Designing a nanobody against an Hsp20 protein

The target is an Hsp20/alpha crystallin family protein from Thermoprotei: MSTLEYVQILAFCEATRLEEVQYFRRLSALYAVEAMGESIAEEVINTLAQVQREIERTFRDLWTKIASERPIQLGTWEPPADVIDRDDEVVIYVDVPGFSKDDIRVRVTEDSVEVRAERREEREVEGRYVIRQRVRESLYKKIELPVKVRPEQARARLENGVLEIRIPKSEVAREVQVVVE

The starting nanobody is: QVQLQESGGGLVQPGGSLRLSCAASGFTFSSYYMSWVRQAPGEGREWVSYISYKGDYTYYADSVKGRFTIARDNVKNTLYLLMDSLKSDDTAVYYCARTEIWIIGDGLTLEGDVWGQGTQVTVSS

Predicted complex (target, then binder):
Amino acid sequence: MSTLEYVQILAFCEATRLEEVQYFRRLSALYAVEAMGESIAEEVINTLAQVQREIERTFRDLWTKIASERPIQLGTWEPPADVIDRDDEVVIYVDVPGFSKDDIRVRVTEDSVEVRAERREEREVEGRYVIRQRVRESLYKKIELPVKVRPEQARARLENGVLEIRIPKSEVAREVQVVVE
Amino acid sequence: QVQLQESGGGLVQPGGSLRLSCAASGFTFSSYYMSWVRQAPGEGREWVSYISYKGDYTYYADSVKGRFTIARDNVKNTLYLLMDSLKSDDTAVYYCARTEIWIIGDGLTLEGDVWGQGTQVTVSS
Repeated sequence: MSTLEYVQILAFCEATRLEEVQYFRRLSALYAVEAMGESIAEEVINTLAQVQREIERTFRDLWTKIASERPIQLGTWEPPADVIDRDDEVVIYVDVPGFSKDDIRVRVTEDSVEVRAERREEREVEGRYVIRQRVRESLYKKIELPVKVRPEQARARLENGVLEIRIPKSEVAREVQVVVE
Repeated sequence: QVQLQESGGGLVQPGGSLRLSCAASGFTFSSYYMSWVRQAPGEGREWVSYISYKGDYTYYADSVKGRFTIARDNVKNTLYLLMDSLKSDDTAVYYCARTEIWIIGDGLTLEGDVWGQGTQVTVSS
């Protein structure tokens, strides 16, 4: 129920040309004339029309801004990830299906991990597409770590489309935990 | 603006010593690994040494281990390279680099994202 209503709502800002919207305008104009008199009704109708145009412009501007503020092209994906805080290390799992290890770059700092991957799309294929739904050309994930780590001791492996990153915790953090005396 | 400025280079005889300095500005110095990278004439760049955020971990290339010491002062935002027992092979332009650590493929890779202009070190008799 709500999904069909949402589709109709999303089209509403571009649907000032729909007969239903025009019908609503005509009914509003007739009601305003009857209830308020011709001069006041005209001002109300003009105000309603102005508000409608502002709403349409605002939605168009917002949609354009959303599309332009995502300068990352179609096919960029933020994958799900797990972060596990163990005694001596932080372990991170990131879903990276369809990417090889050579497609993946991981940047490590003392308190964050960034995973990037890109692959080239084949420009030519044999045959013809019957269904073409795979548009993921890149992924990006930034993860803030719960503790400080040693980036120079980070290691990663890729298995079954899952990237596993292991980073030992900082010795300064361990020294604070160990030196209880 | 983000800047790194090296100093302390010069001409020195074999067996001599020099101290290089790198002044950092425009960023939080204590939040980055820092490196010294050198380039001899006609040669590629060689990562000489790097140092962790607090200075509690250091790395040295085999060619300089035991002779060079990297240090940092996070109060003065300054990176140092103390060079002892200098050899003619140490003649190069020495660069200070703000360093990022990456995993690419199976390997750990250092990448400098901000570089200084370099300071010349010449070791000759």

The site takes in the target's strand from I104 to V108, nearby K101 and E110, and a stretch that runs from helical P151 and E152 into a strand at A154 to A156. The nanobody's CDR3 loop lies along the first strand, its I101 and I103 making backbone hydrogen bonds with target V108 and V106, while CDR1 and CDR2 sit around target P151 and E152. Numbering is sequential along each chain and follows no antibody scheme. Nothing here is measured in a lab: both the structures and the outcomes are computed.

1. What happens when Y53->S shrinks a side chain in CDR2? The variant is predicted to bind better. The tyrosine rests against target E110 and P151 and hydrogen-bonds to the E110 backbone. Serine gives up that packing but still hydrogen-bonds to E110, and binder Y33 now reaches E110 too, perhaps because the smaller residue leaves it room. This becomes the best design so far.

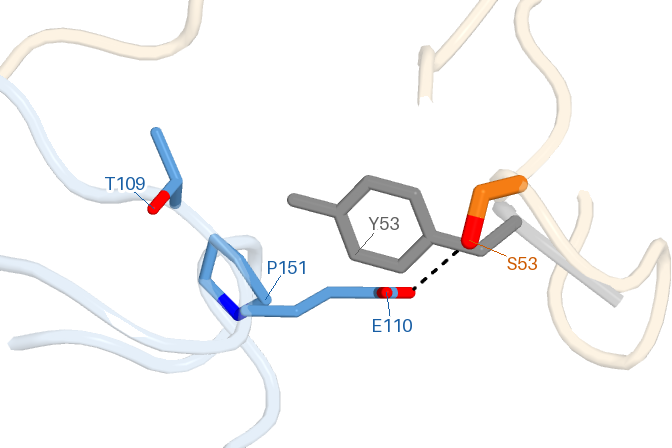
Y53->S beside target T109, E110 and P151, with the old side chain gray, the new one orange and the target's residues blue. These views use one predicted model apiece and draw its polar contacts as dashes; a bond that most other predictions lack is treated as absent in the text.

2. How does a charge reversal in CDR3, D106->R, fare? It brings a large predicted loss. The aspartate lies against target K101 and forms a salt bridge with it, whereas the arginine variant cannot be placed reliably on the target. A likely reason is that an attraction has become a repulsion between two positive groups.

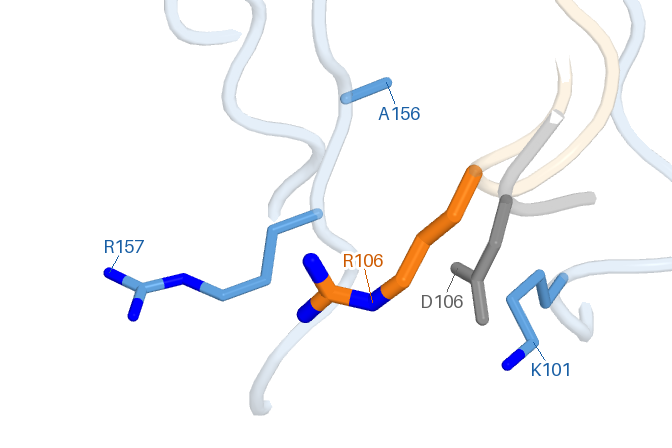
D106->R, laid onto the earlier design's pose, with target K101, A156 and R157.

3. And if the same position is made neutral, with D106->Q? This is a predicted loss as well, though a smaller one. Glutamine only grazes target K101 and cannot form the salt bridge. With negative ahead of neutral, and neutral ahead of positive, charge appears to be what counts here, and D106 stays.

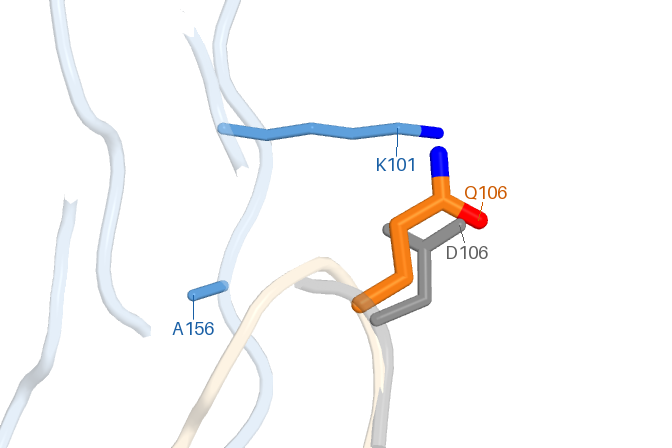
D106->Q near target K101 and A156.

4. Does the target distinguish between isomers, as in I103->L? It seems to, since the variant is predicted to bind worse. Isoleucine nestles among target V106, V108, A154, R155 and A156. Leucine keeps the backbone hydrogen bond and most of that packing but no longer reaches A156, and binder Y50 loses its contact with target E152. The two residues are similarly hydrophobic, so the position of the branch probably matters.

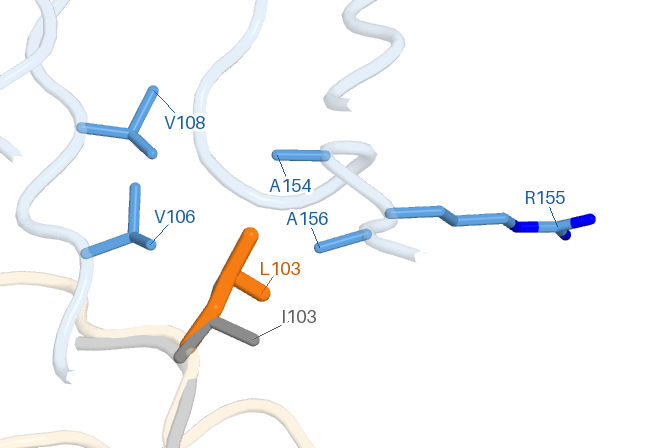
I103->L among target V106, V108, A154, R155 and A156.

5. What comes of changing CDR3 more broadly, with E100->Q + W102->D + I103->W? The result is a large predicted loss. The salt bridge to target R107 passes from binder position 100 to D102, which lacks the tryptophan's contacts with target R105 and V106. W103 keeps the backbone pairing and adds a hydrogen bond to the backbone of target P151, but now leans on E152 and A154, away from most of isoleucine's partners. Binder D106 also stops packing against target K101. No single change can be assigned the blame.

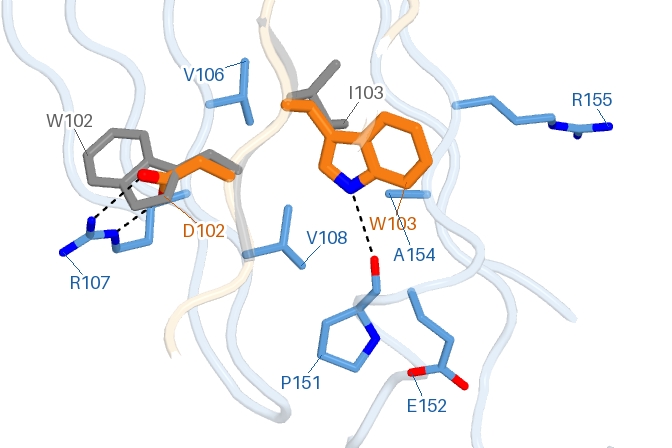
I103->W and W102->D with target V106, R107, V108, P151, E152 and A154.

6. What is the effect of removing a hydroxyl in CDR2, with Y57->F? Predicted binding is about the same. Either ring lies against target E152, which suggests that the hydroxyl adds little in this arrangement. The best design so far keeps its tyrosine.

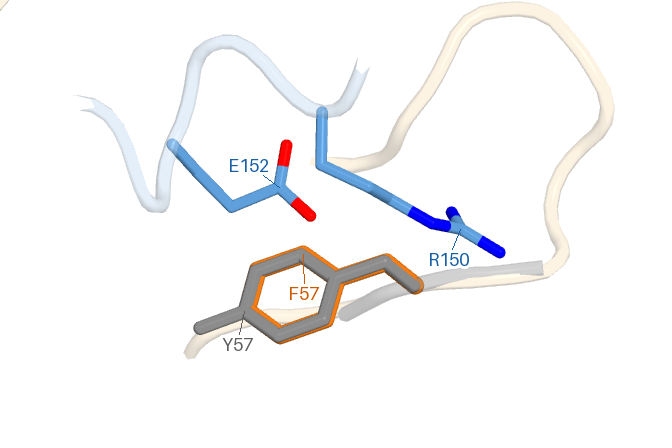
Y57->F next to target R150 and E152.

7. How does W102->I, an aliphatic side chain for an aromatic one, compare? It is predicted to bind worse. Tryptophan covers target R105, V106 and R107, while isoleucine touches only the arginines. Binder I101 also loses its packing against target E152, as does binder I103 against target V106, and a new backbone hydrogen bond from binder G105 to target K101 does not make up the difference. A broad ring may suit this surface because it can lie flat against arginine side chains.

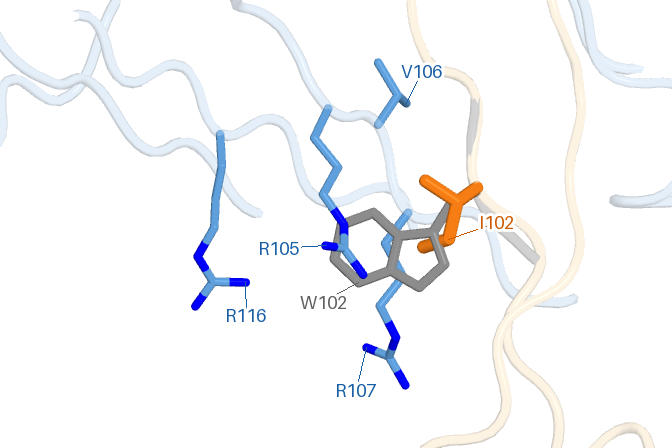
W102->I against target R105, V106, R107 and R116.

8. Where does S53->Y + I104->K + L108->I lead? To a large predicted loss, with no dependable placement of the nanobody. In the best design so far, S53 hydrogen-bonds to target E110, binder I104 rests on target R105, and L108 rests on target E152. Restoring tyrosine undoes an earlier gain, and a lysine beside R105 could be repelled, but this variant cannot separate the three effects.

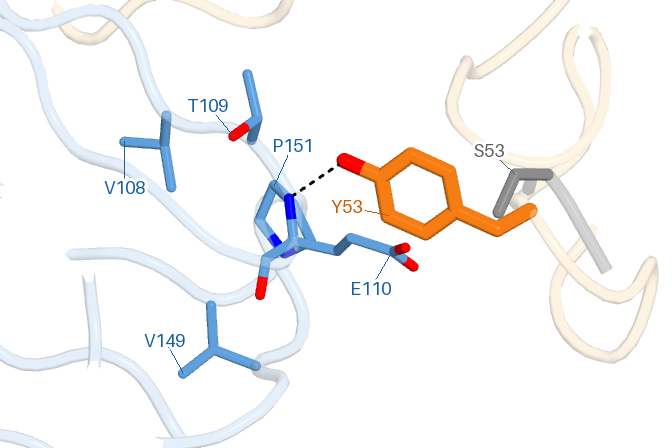
S53->Y with target V108, T109, E110, V149 and P151.

9. What about S53->T + E100->Y + I103->L? This variant is predicted to bind far worse, and its position on the target is too uncertain for new contacts to be read. The leucine is already unfavorable alone, and tyrosine cannot reproduce the salt bridge from E100 to target R107. Either may contribute, as may the extra methyl group of threonine beside target E110.

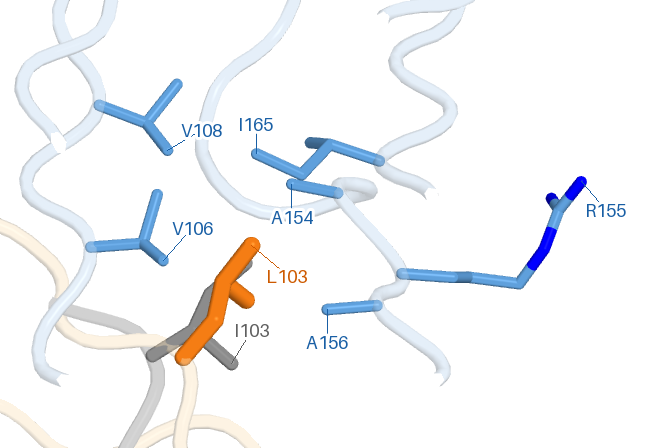
I103->L surrounded by target V106, V108, A154, R155, A156 and I165.

10. What follows when G105->W puts the largest side chain in place of the smallest? A large predicted loss follows. The glycine only brushes the target's K101 and I104, and with tryptophan no convincing complex emerges. Such light contact does not explain the result. There may be no room for a ring, or the loop may need a backbone shape that glycine adopts most easily.

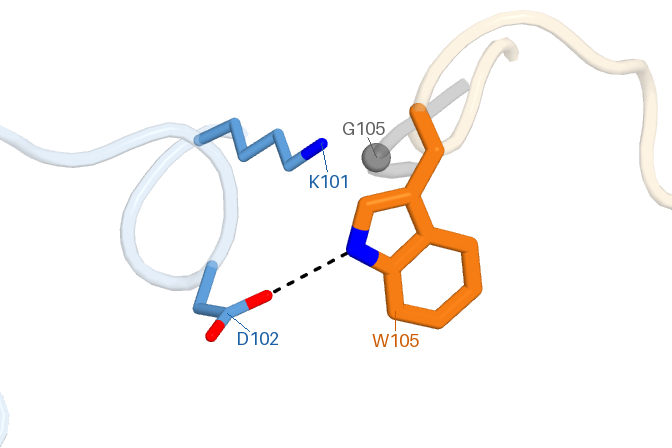
G105->W near target K101 and D102.

11. How does the interface respond to L108->Y, further along CDR3? The nanobody is predicted to bind far worse. Leucine sits against target E152, but the tyrosine variant has no trustworthy bound arrangement to compare with it. One possibility is that the longer, rigid side chain crowds a spot where binder Y33 and I101 also meet E152.

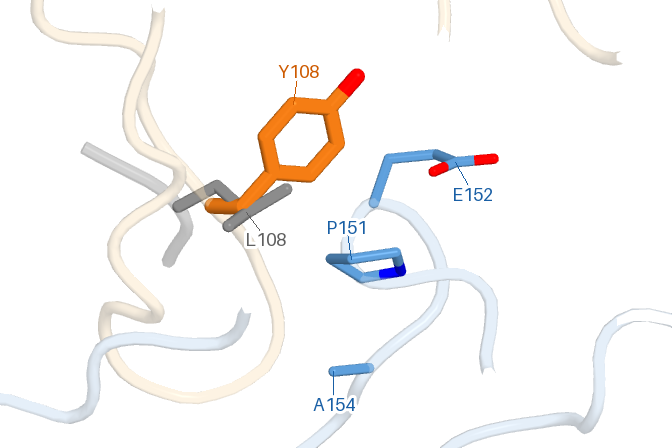
L108->Y beside target P151, E152 and A154.

12. Turning to CDR1, what does Y33->I do? It produces a large predicted loss. Tyrosine lies against target E110 and P151 and hydrogen-bonds to E152. Isoleucine has neither the ring nor the hydroxyl, and the variant finds no clear seat on the target. Both features could matter, since this change removes them together.

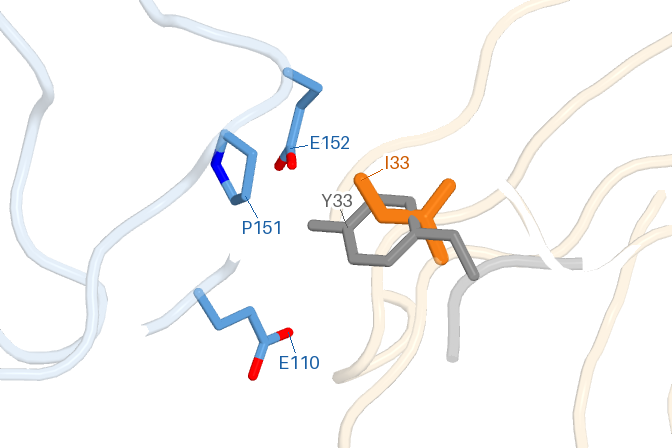
Y33->I with target E110, P151 and E152.

13. What if W102->Q offers the target's arginines a polar neighbor? The predicted loss is large. Where tryptophan spreads over target R105, V106 and R107, glutamine leaves the whole binding arrangement in doubt. Isoleucine costs less at this position, so hydrophobic surface seems to preserve part of what the full ring supplies.

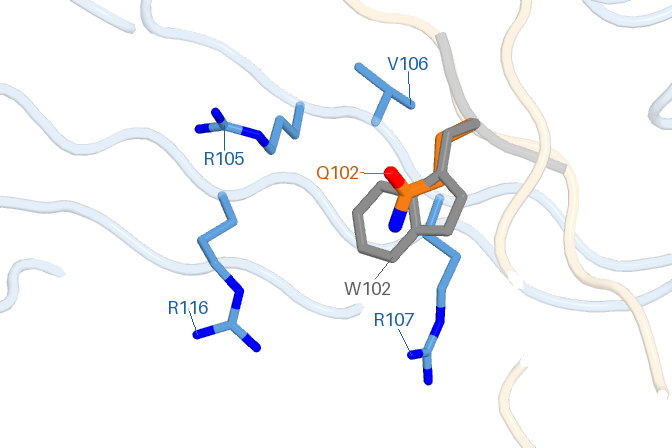
W102->Q alongside target R105, V106, R107 and R116.

14. What comes of trading a hydrophobic binder residue for an acid, with I104->E? This is a predicted gain. Isoleucine simply rests against target R105, and glutamate keeps that contact while adding a salt bridge. Its methylene groups can presumably do the packing as its carboxylate meets the positive charge. E104 joins S53 in the best design so far.

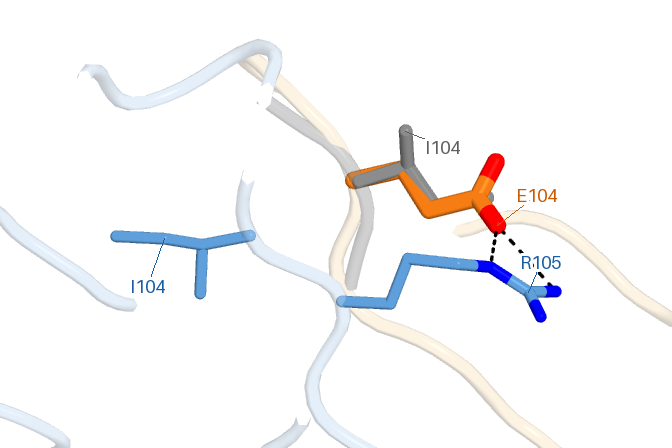
The binder's I104->E next to the target's own I104 and R105.

15. What happens when K54->D + D56->L + E111->Y replaces three charged residues at once? The variant is predicted to bind better. The salt bridges from K54 to target E171, D56 to target R150 and E111 to target R105 all go. D54 pairs with target K148 instead, despite lying near the like-charged E110, while L56 only skims target E171 and V172, and Y111 hardly meets R105. Binder Y57 shifts from target E152 to R150 and hydrogen-bonds to the backbone of E171. The new CDR2 contacts may outweigh those lost, but no one change can take the credit. All three are carried forward.

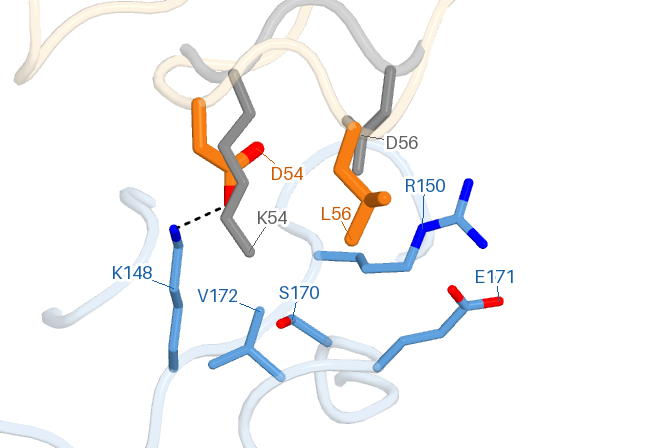
K54->D and D56->L with target K148, R150, S170, E171 and V172.

16. How does an aromatic ring in the middle of CDR3, from I103->Y, work out? It gives a large predicted loss. Tyrosine keeps the backbone pairing with target V106, still touches V106 and A154, and adds a hydrogen bond to the A154 backbone. Yet it gives up the packing against target V108, R155 and A156. As with leucine, the likely problem is shape, and isoleucine stays.

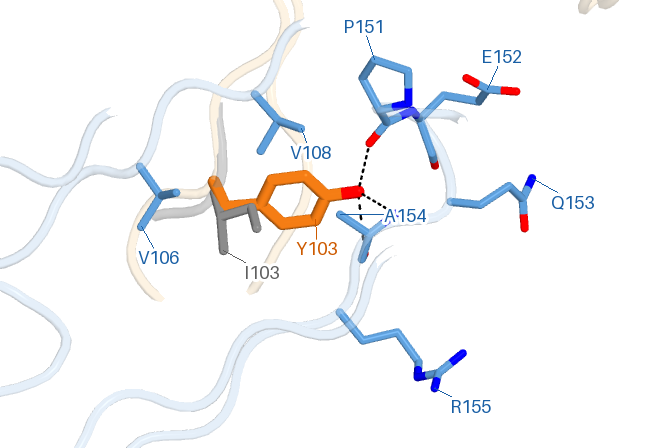
I103->Y among target V106, V108, P151, E152, A154 and R155.

The best design overall is variant 15, which carries Y53->S + K54->D + D56->L + I104->E + E111->Y. It is predicted to bind far better than the start, and its interface is modelled with confidence.

Its sequence is: QVQLQESGGGLVQPGGSLRLSCAASGFTFSSYYMSWVRQAPGEGREWVSYISSDGLYTYYADSVKGRFTIARDNVKNTLYLLMDSLKSDDTAVYYCARTEIWIEGDGLTLYGDVWGQGTQVTVSS

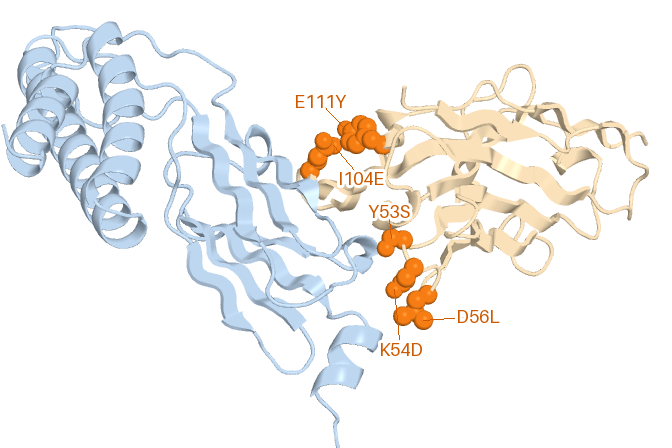
The whole final complex, with the target pale blue, the binder pale orange and the side chains that differ from the start as orange spheres.

So what does this target want from a binder? The predictions favor a CDR3 whose backbone pairs with target V106 and V108 through binder I103 and I101. Position 103 does best as isoleucine, fitted between that strand and target A154 to A156, and position 102 as tryptophan, spread across the target's arginines. Around this core they favor acids facing positive charges: binder E104 with target R105, D106 with target K101 and, though it is never changed alone, E100 with target R107.

Outside CDR3, the predictions favor Y33 against target P151 and E152, and a small serine at binder position 53 beside target E110. The rest of CDR2 appears more adaptable, with D54 and L56 supported only in combination with Y111. The things to avoid are a neutral or positive residue at binder position 106, bulky rings at 103, 105 or 108, and loss of the aromatic side chains at 33 and 102.